Designing a minibinder against UBC9

A phenylalanine on a surface loop marks this site on the SUMO-conjugating enzyme UBC9, amid many arginines and lysines.

Target sequence: MSGIAAGRLSEERKSWRKDHPFGFIAKPMKNATGALDLFNWECAIPGKKGTNWEGGLYKIRMTFREDYPSTPPKCRFEPPLFHPNVYPSGTVCLSLLDESKDWKPSITIRQILLGIQDLLDTPNINDPAQGDAYHVFNNDKIEYNKRVRKQAAQFKESVVQKQMVDR

Starting 70-residue minibinder: MMTIEDVKAFIDYVEENGLDDEPALEMYDDAQGTYYIALRTGNPRDQQELLDAFGRKFREYQREERRRRQ

In silico complex, binder last:
Amino acid sequence: MSGIAAGRLSEERKSWRKDHPFGFIAKPMKNATGALDLFNWECAIPGKKGTNWEGGLYKIRMTFREDYPSTPPKCRFEPPLFHPNVYPSGTVCLSLLDESKDWKPSITIRQILLGIQDLLDTPNINDPAQGDAYHVFNNDKIEYNKRVRKQAAQFKESVVQKQMVDR
Amino acid sequence: MMTIEDVKAFIDYVEENGLDDEPALEMYDDAQGTYYIALRTGNPRDQQELLDAFGRKFREYQREERRRRQ
């Protein structure tokens, strides 16, 4: 797999720089020698305004295979989030990111990150990925909302942004 | 001391001059994130800490740019 994935990722990086949703971060990481790694992105998704997620900035790693865009990236919150559709590993469970379901090569990083932002406040009860958050979401919405607000405070956006600049 | 206005000025400078080298683009990415979060941060101490972090990285960038031109 030669230049198709790298070329597409390079184009998406340029497009993101020109126009991206406010508060979102998406940039390739550097390897140990300082070289740019287009297949491994450091991203961050802000909690949507008006939701219990607001005020938080949630770091998420995107890892691309050499056959991208034929296959979706793996999206992994680091650290894992309290959310019904996030596996204990941090991996996001979303049909948009499943090559056997709703993934299409035309889907962009922008669309993925916006889709994950929407998922934060609109859990999919038919796709449980962790027992803790799934149970609380279904049985105690007051406690669920409290846990989400506490998590937003834990990942305060000014602190997370500072960490990503200081890296 | 780095201010919100300084961060915006750098963003504008990159855009106006079409800077496209990797060091400039990396700083541009960090400046955009810093600018947007600083505008929404209501706590002055948190805001200044964020601006200071960018300022340290920006000064290193400026030193590297001067060396590169030599």

All structures and binding effects here are computed rather than measured, and may be mistaken. The binder meets the target with helices 2 and 3. Each candidate edits the parent sequence, the best binder so far, and its edits carry forward only if it improves on that parent. Residues belong to the binder unless assigned to the target.

Problem. Categorise D30E+G33S: affinity-enhancing, affinity-reducing, or affinity-neutral.

Solution. Strongly affinity-reducing, by prediction. On helix 2, D30 forms a salt bridge with target K27 and rests against target V165, while G33 grazes target Q161. The candidate cannot be placed reliably on the target. Both edits add bulk, so crowding is plausible.

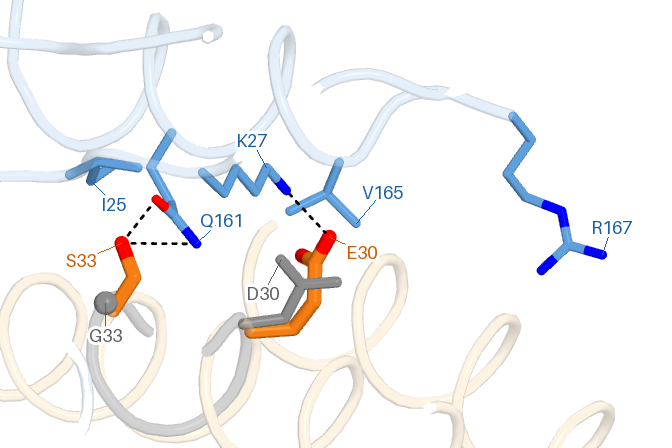
D30E+G33S, with old side chains gray, new ones orange, and target residues including K27, Q161 and V165 blue. The close-ups each come from a single predicted structure, whose polar contacts are dashed; a bond that most other predictions lack is treated as absent in the text.

Problem. Pick the word for binding with G42E+E60Q: stronger or weaker?

Solution. Much weaker in the prediction, with no dependable bound arrangement. Neither loop residue G42 nor E60 on helix 3 has a steady target partner, so contacts do not explain this. The loop may need glycine's flexibility.

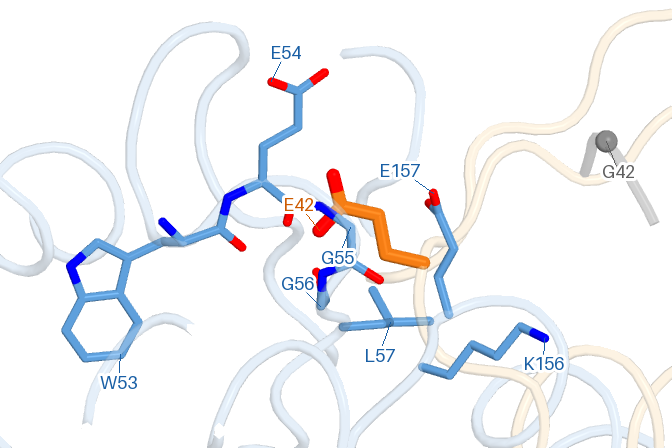
G42E overlaid on the parent's pose, near target L57, K156 and E157.

Problem. Verdict on E22M+R40T?

Solution. Predicted to be highly detrimental. Along helix 2, E22 pairs with target R13 and R40 with target E157. Uncharged replacements cannot keep these salt bridges, which may be why no convincing complex emerges.

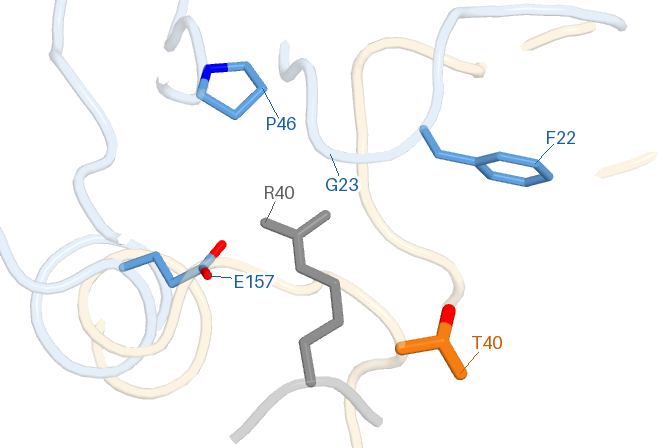
R40T overlaid on the parent's pose, near target F22 and E157.

Problem. How does binding shift, if at all, with D46E+F54K?

Solution. Predicted binding shifts far downward, and the binder's placement becomes uncertain. On helix 3, D46 bridges to target K156 and F54 brushes target V165. A longer acid could misalign the bridge, or lysine could disturb hydrophobic packing.

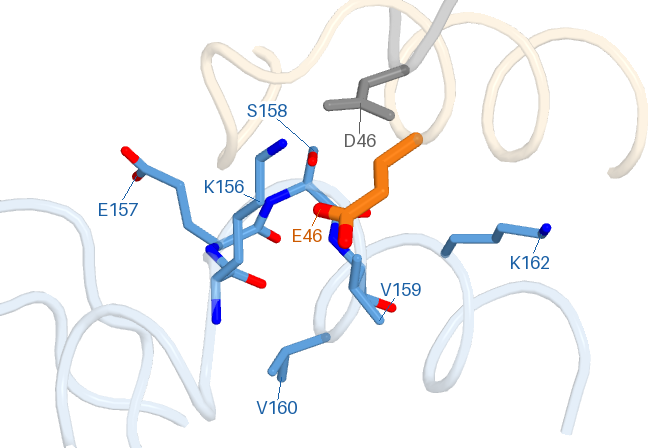
D46E overlaid on the parent's pose, near target K156 and S158.

Problem. Is M27A+Y36E affinity-enhancing, affinity-reducing, or affinity-neutral?

Solution. Strongly affinity-enhancing as modelled, and both helix 2 edits enter the parent sequence. Y36 lay against target F22. E36 keeps that contact, nestles against target H20, and hydrogen-bonds to the target's H20 and G23 backbone. Elsewhere, L25 gains packing with target R13, I37 trades target S158 for target G23 and L57, and D29 loses its bridge to target R17.

A carboxylate seems well suited to the hydrogen-bond donors of this target loop. Position 27 has no steady target contact before or after, though its edit may contribute indirectly.

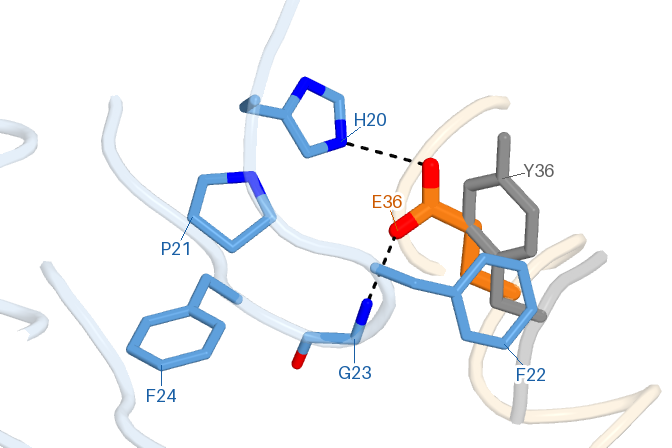
Y36E beside target H20, F22 and G23.

Problem. Stronger or weaker binding with G18A+L19P?

Solution. Neither; predicted binding is about equal. Both loop positions lack steady target contacts in the parent sequence. P19 just reaches target R17 and L25 loses its packing with target R13, to little net effect.

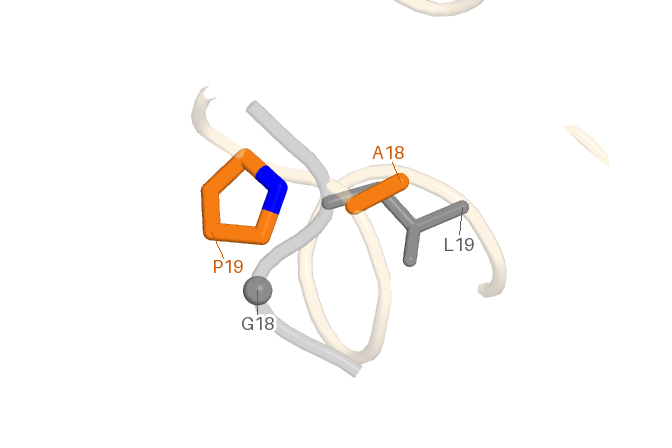
G18A+L19P, with no target residue close enough to draw.

Problem. What is the verdict on D46N+R56K?

Solution. Very detrimental, by computation, leaving no reliable docking. D46 and R56 tie helix 3 to target K156 and D166 through salt bridges. Asparagine removes a charge, while lysine keeps one but alters its reach and geometry. Either could matter.

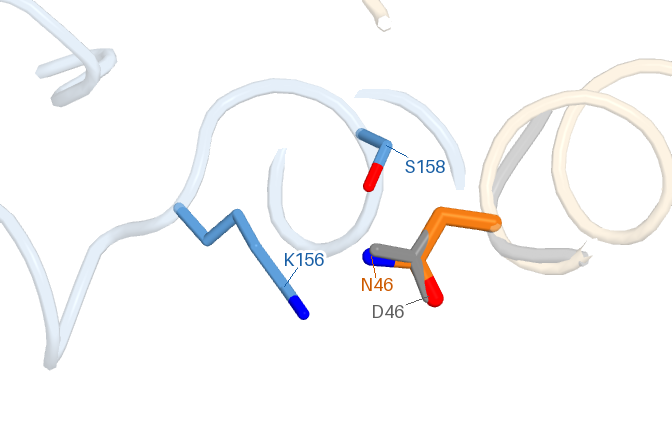
D46N overlaid on the parent's pose, near target K156 and S158.

Problem. Can you tell how binding shifts, if at all, with L19P+P44A?

Solution. Predicted binding hardly shifts. Neither loop position 19 nor position 44 on helix 3 steadily touches the target, before or after. D30 loses its packing against target V165, apparently at little cost.

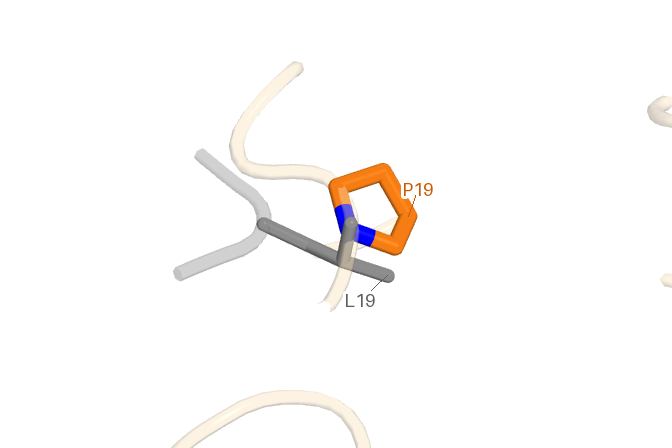
L19P, with no target residue within drawing range.

Problem. Categorise I37L+K57F: does it enhance, reduce or preserve affinity?

Solution. It reduces predicted affinity. I37 on helix 2 fits among target G23, L57, E157 and Q161, whereas leucine keeps only the last, suggesting that isoleucine's branching suits this spot. On helix 3, F57 meets target V165 as lysine did. D46 and L50 gain packing with target S158, but L50 loses target K162, and L25 and D29 both lose target R13.

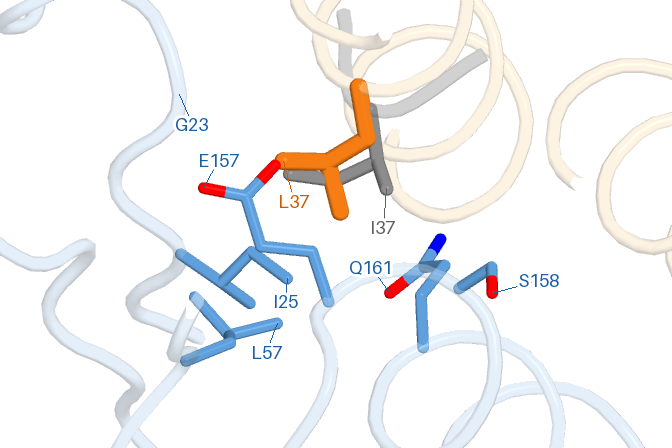
I37L among target G23, L57, E157 and Q161.

Problem. Which word fits binding with L25Q+T41H: stronger or weaker?

Solution. Far weaker, as computed. L25 on helix 2 lies against target R13 and R17. Glutamine hydrogen-bonds to both but stays packed only against the latter. In the loop, H41 loses threonine's faint contact with target S158. The arginines' hydrocarbon stems may prefer a nonpolar partner, since exposed hydrogen bonds compete with water.

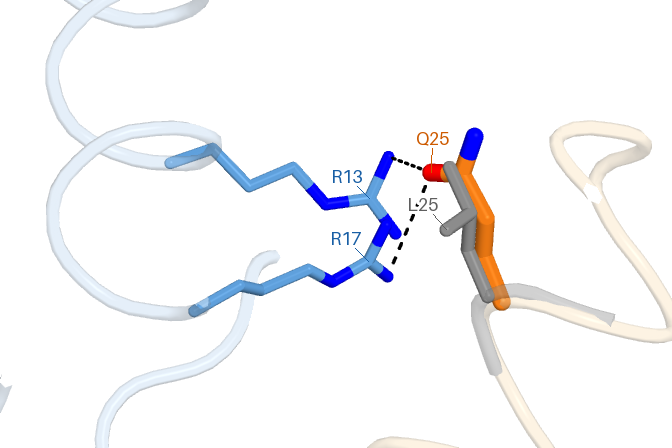
L25Q beside target R13 and R17.

Problem. Your verdict on L25M+E36Y?

Solution. Sharply detrimental in the prediction. M25 holds target R17 but loses target R13. Y36 rests on target F22 and G23 without glutamate's hydrogen bonds. Although I37 regains target S158, the polar links from D29, Q32 and T34 to target R13, R17 and Q161 disappear. This supports a role for E36 without isolating it.

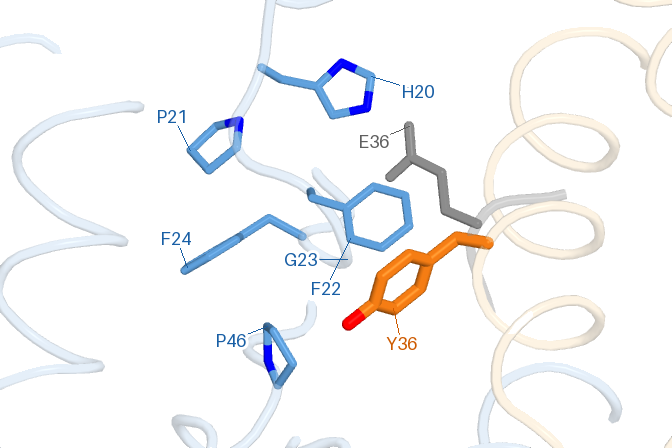
E36Y beside target H20, F22 and G23.

Problem. Does binding shift with G33N+K57E, and if so, which way?

Solution. It stays about level in the model. N33 adds packing with target I25, so this position can accept more than glycine. E57 still meets target V165 but swaps one like-charged neighbour, target R167, for another, target D166. L25 loses target R13, and D29 loses target R13 and K27. Gains and losses may cancel.

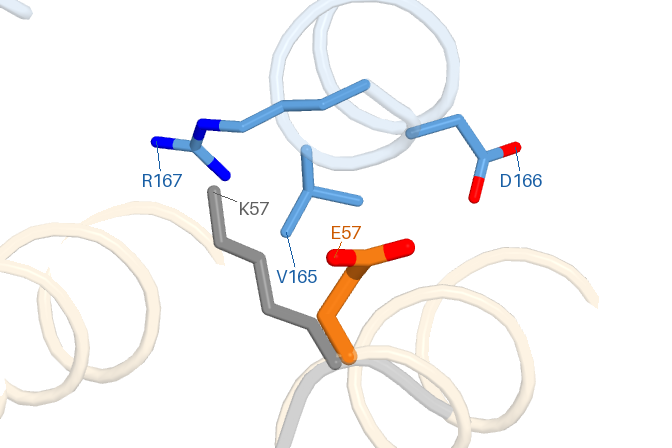
K57E beside target V165, D166 and R167.

Problem. Classify E36V+R56K as affinity-enhancing, affinity-reducing, or affinity-neutral.

Solution. Predicted to be severely affinity-reducing, with no trustworthy complex. Valine cannot supply E36's hydrogen bonds to target H20 and G23, and lysine may pair less well with target D166. Both candidates carrying R56K fare badly, but neither tests it alone.

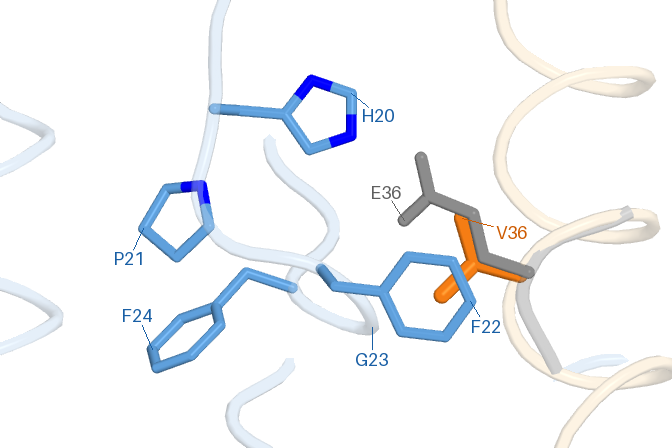
E36V overlaid on the parent's pose, near target H20, F22 and G23.

Problem. Choose for L25D+D29I: stronger binding or weaker?

Solution. Much weaker is the prediction, and the bound position is unresolved. Aspartate replaces the leucine lying along target R13 and R17, while isoleucine replaces an acid that bridges to target R13 and touches target K27. Acidic and nonpolar groups apparently cannot simply trade places on helix 2.

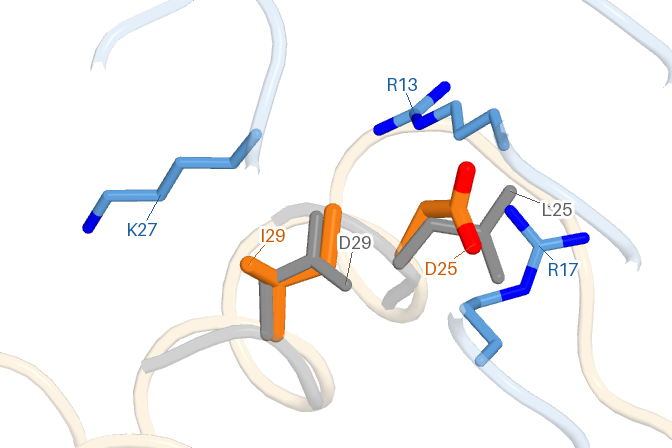
L25D+D29I overlaid on the parent's pose, near target R13, R17 and K27.

Problem. Verdict on E22Q+R40H?

Solution. Heavily detrimental as modelled, without a settled placement. E22 bridges to target R13 and touches target L36; R40 bridges to target E157 and leans on target F22. The replacements are polar but largely uncharged. As with E22M+R40T, at least one of these charges seems important.

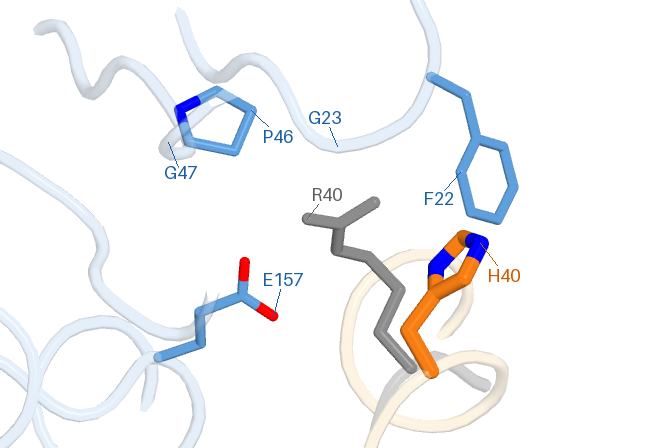
R40H overlaid on the parent's pose, near target F22 and E157.

Problem. Could you say how binding shifts, if at all, with T34F+I37L?

Solution. Computed binding shifts steeply downward, with no clear binding mode. Phenylalanine adds bulk to helix 2 and cannot make T34's hydrogen bond to target Q161. Leucine may again spoil the fit at position 37.

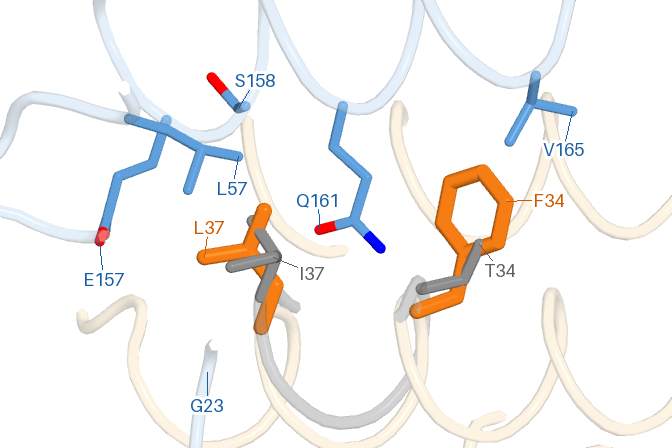
T34F+I37L near target G23, L57 and Q161.

Problem. Categorise E26Y+D46S: affinity-enhancing, affinity-reducing, or affinity-neutral.

Solution. Expected to be greatly affinity-reducing. E26 on helix 2 pairs with target K30 and R167, and D46 on helix 3 with target K156. Removing an acid from each helix plausibly explains why the candidate finds no reliable fit.

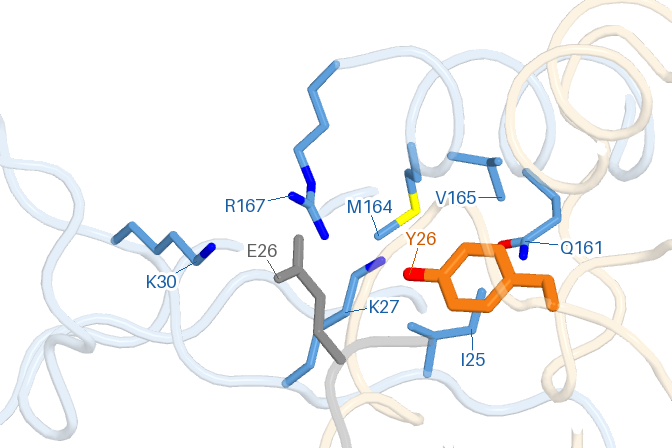
E26Y overlaid on the parent's pose, near target K27, K30 and R167.

Problem. Is binding stronger or weaker with K8E+K57A?

Solution. Stronger, by prediction, and both edits are kept. K57 lay against target V165 but close to the positive target R167. Alanine only grazes target V165, yet probably relieves that repulsion without putting an acid near target D166. Position 8 on helix 1 has no steady target contact either way, though its added negative charge may suit this basic site from a distance.

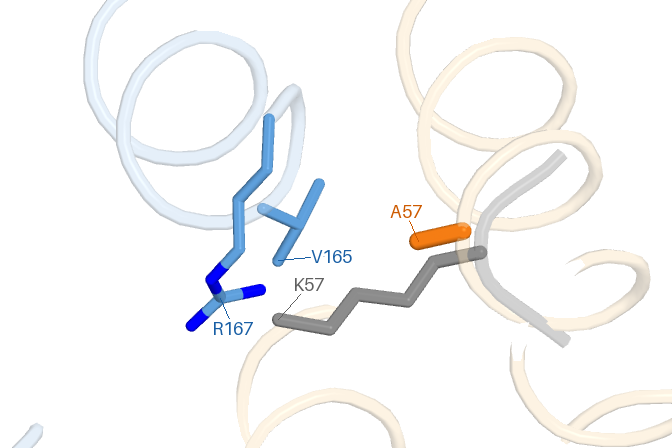
K57A beside target V165 and R167.

The best design overall carries K8E+M27A+Y36E+K57A. It is predicted to bind far better than the start, through a confidently modelled interface.

Final sequence: MMTIEDVEAFIDYVEENGLDDEPALEAYDDAQGTYEIALRTGNPRDQQELLDAFGRAFREYQREERRRRQ

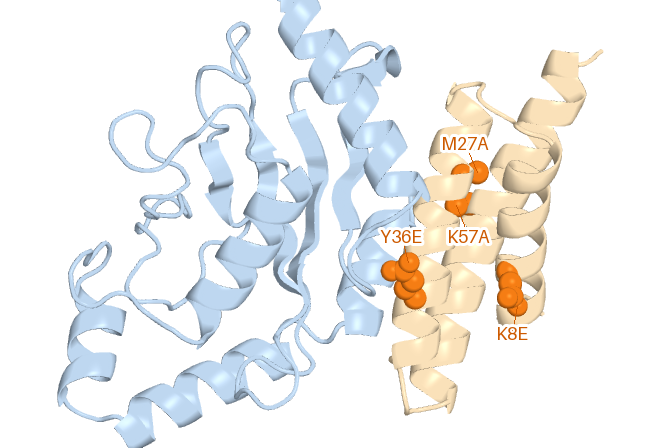
The final complex, with the target pale blue, the binder pale orange, and side chains that differ from the start as orange spheres.

The predictions favor an acidic helix 2: E22 and D29 facing target R13, E26 and D30 facing target K30, K27 and R167, and E36 accepting hydrogen bonds from target H20 and G23. Between these, they favor leucine at 25 along the target's arginines, isoleucine at 37, and hydrogen bonds from Q32 and T34 to the target's R17 backbone and Q161. L39 and R40 cover target F22, with R40 also pairing with target E157.

On helix 3, the favored pattern is D46, E49 and R56 opposite target K156, K162 and D166, nonpolar L50 and A53 against target K162, and a small neutral residue at 57. Because edits came in pairs, these individual preferences remain inferences. The predictions disfavor neutralising salt bridges, placing like charges together, and exchanging well-fitted hydrophobic side chains for polar or differently shaped ones.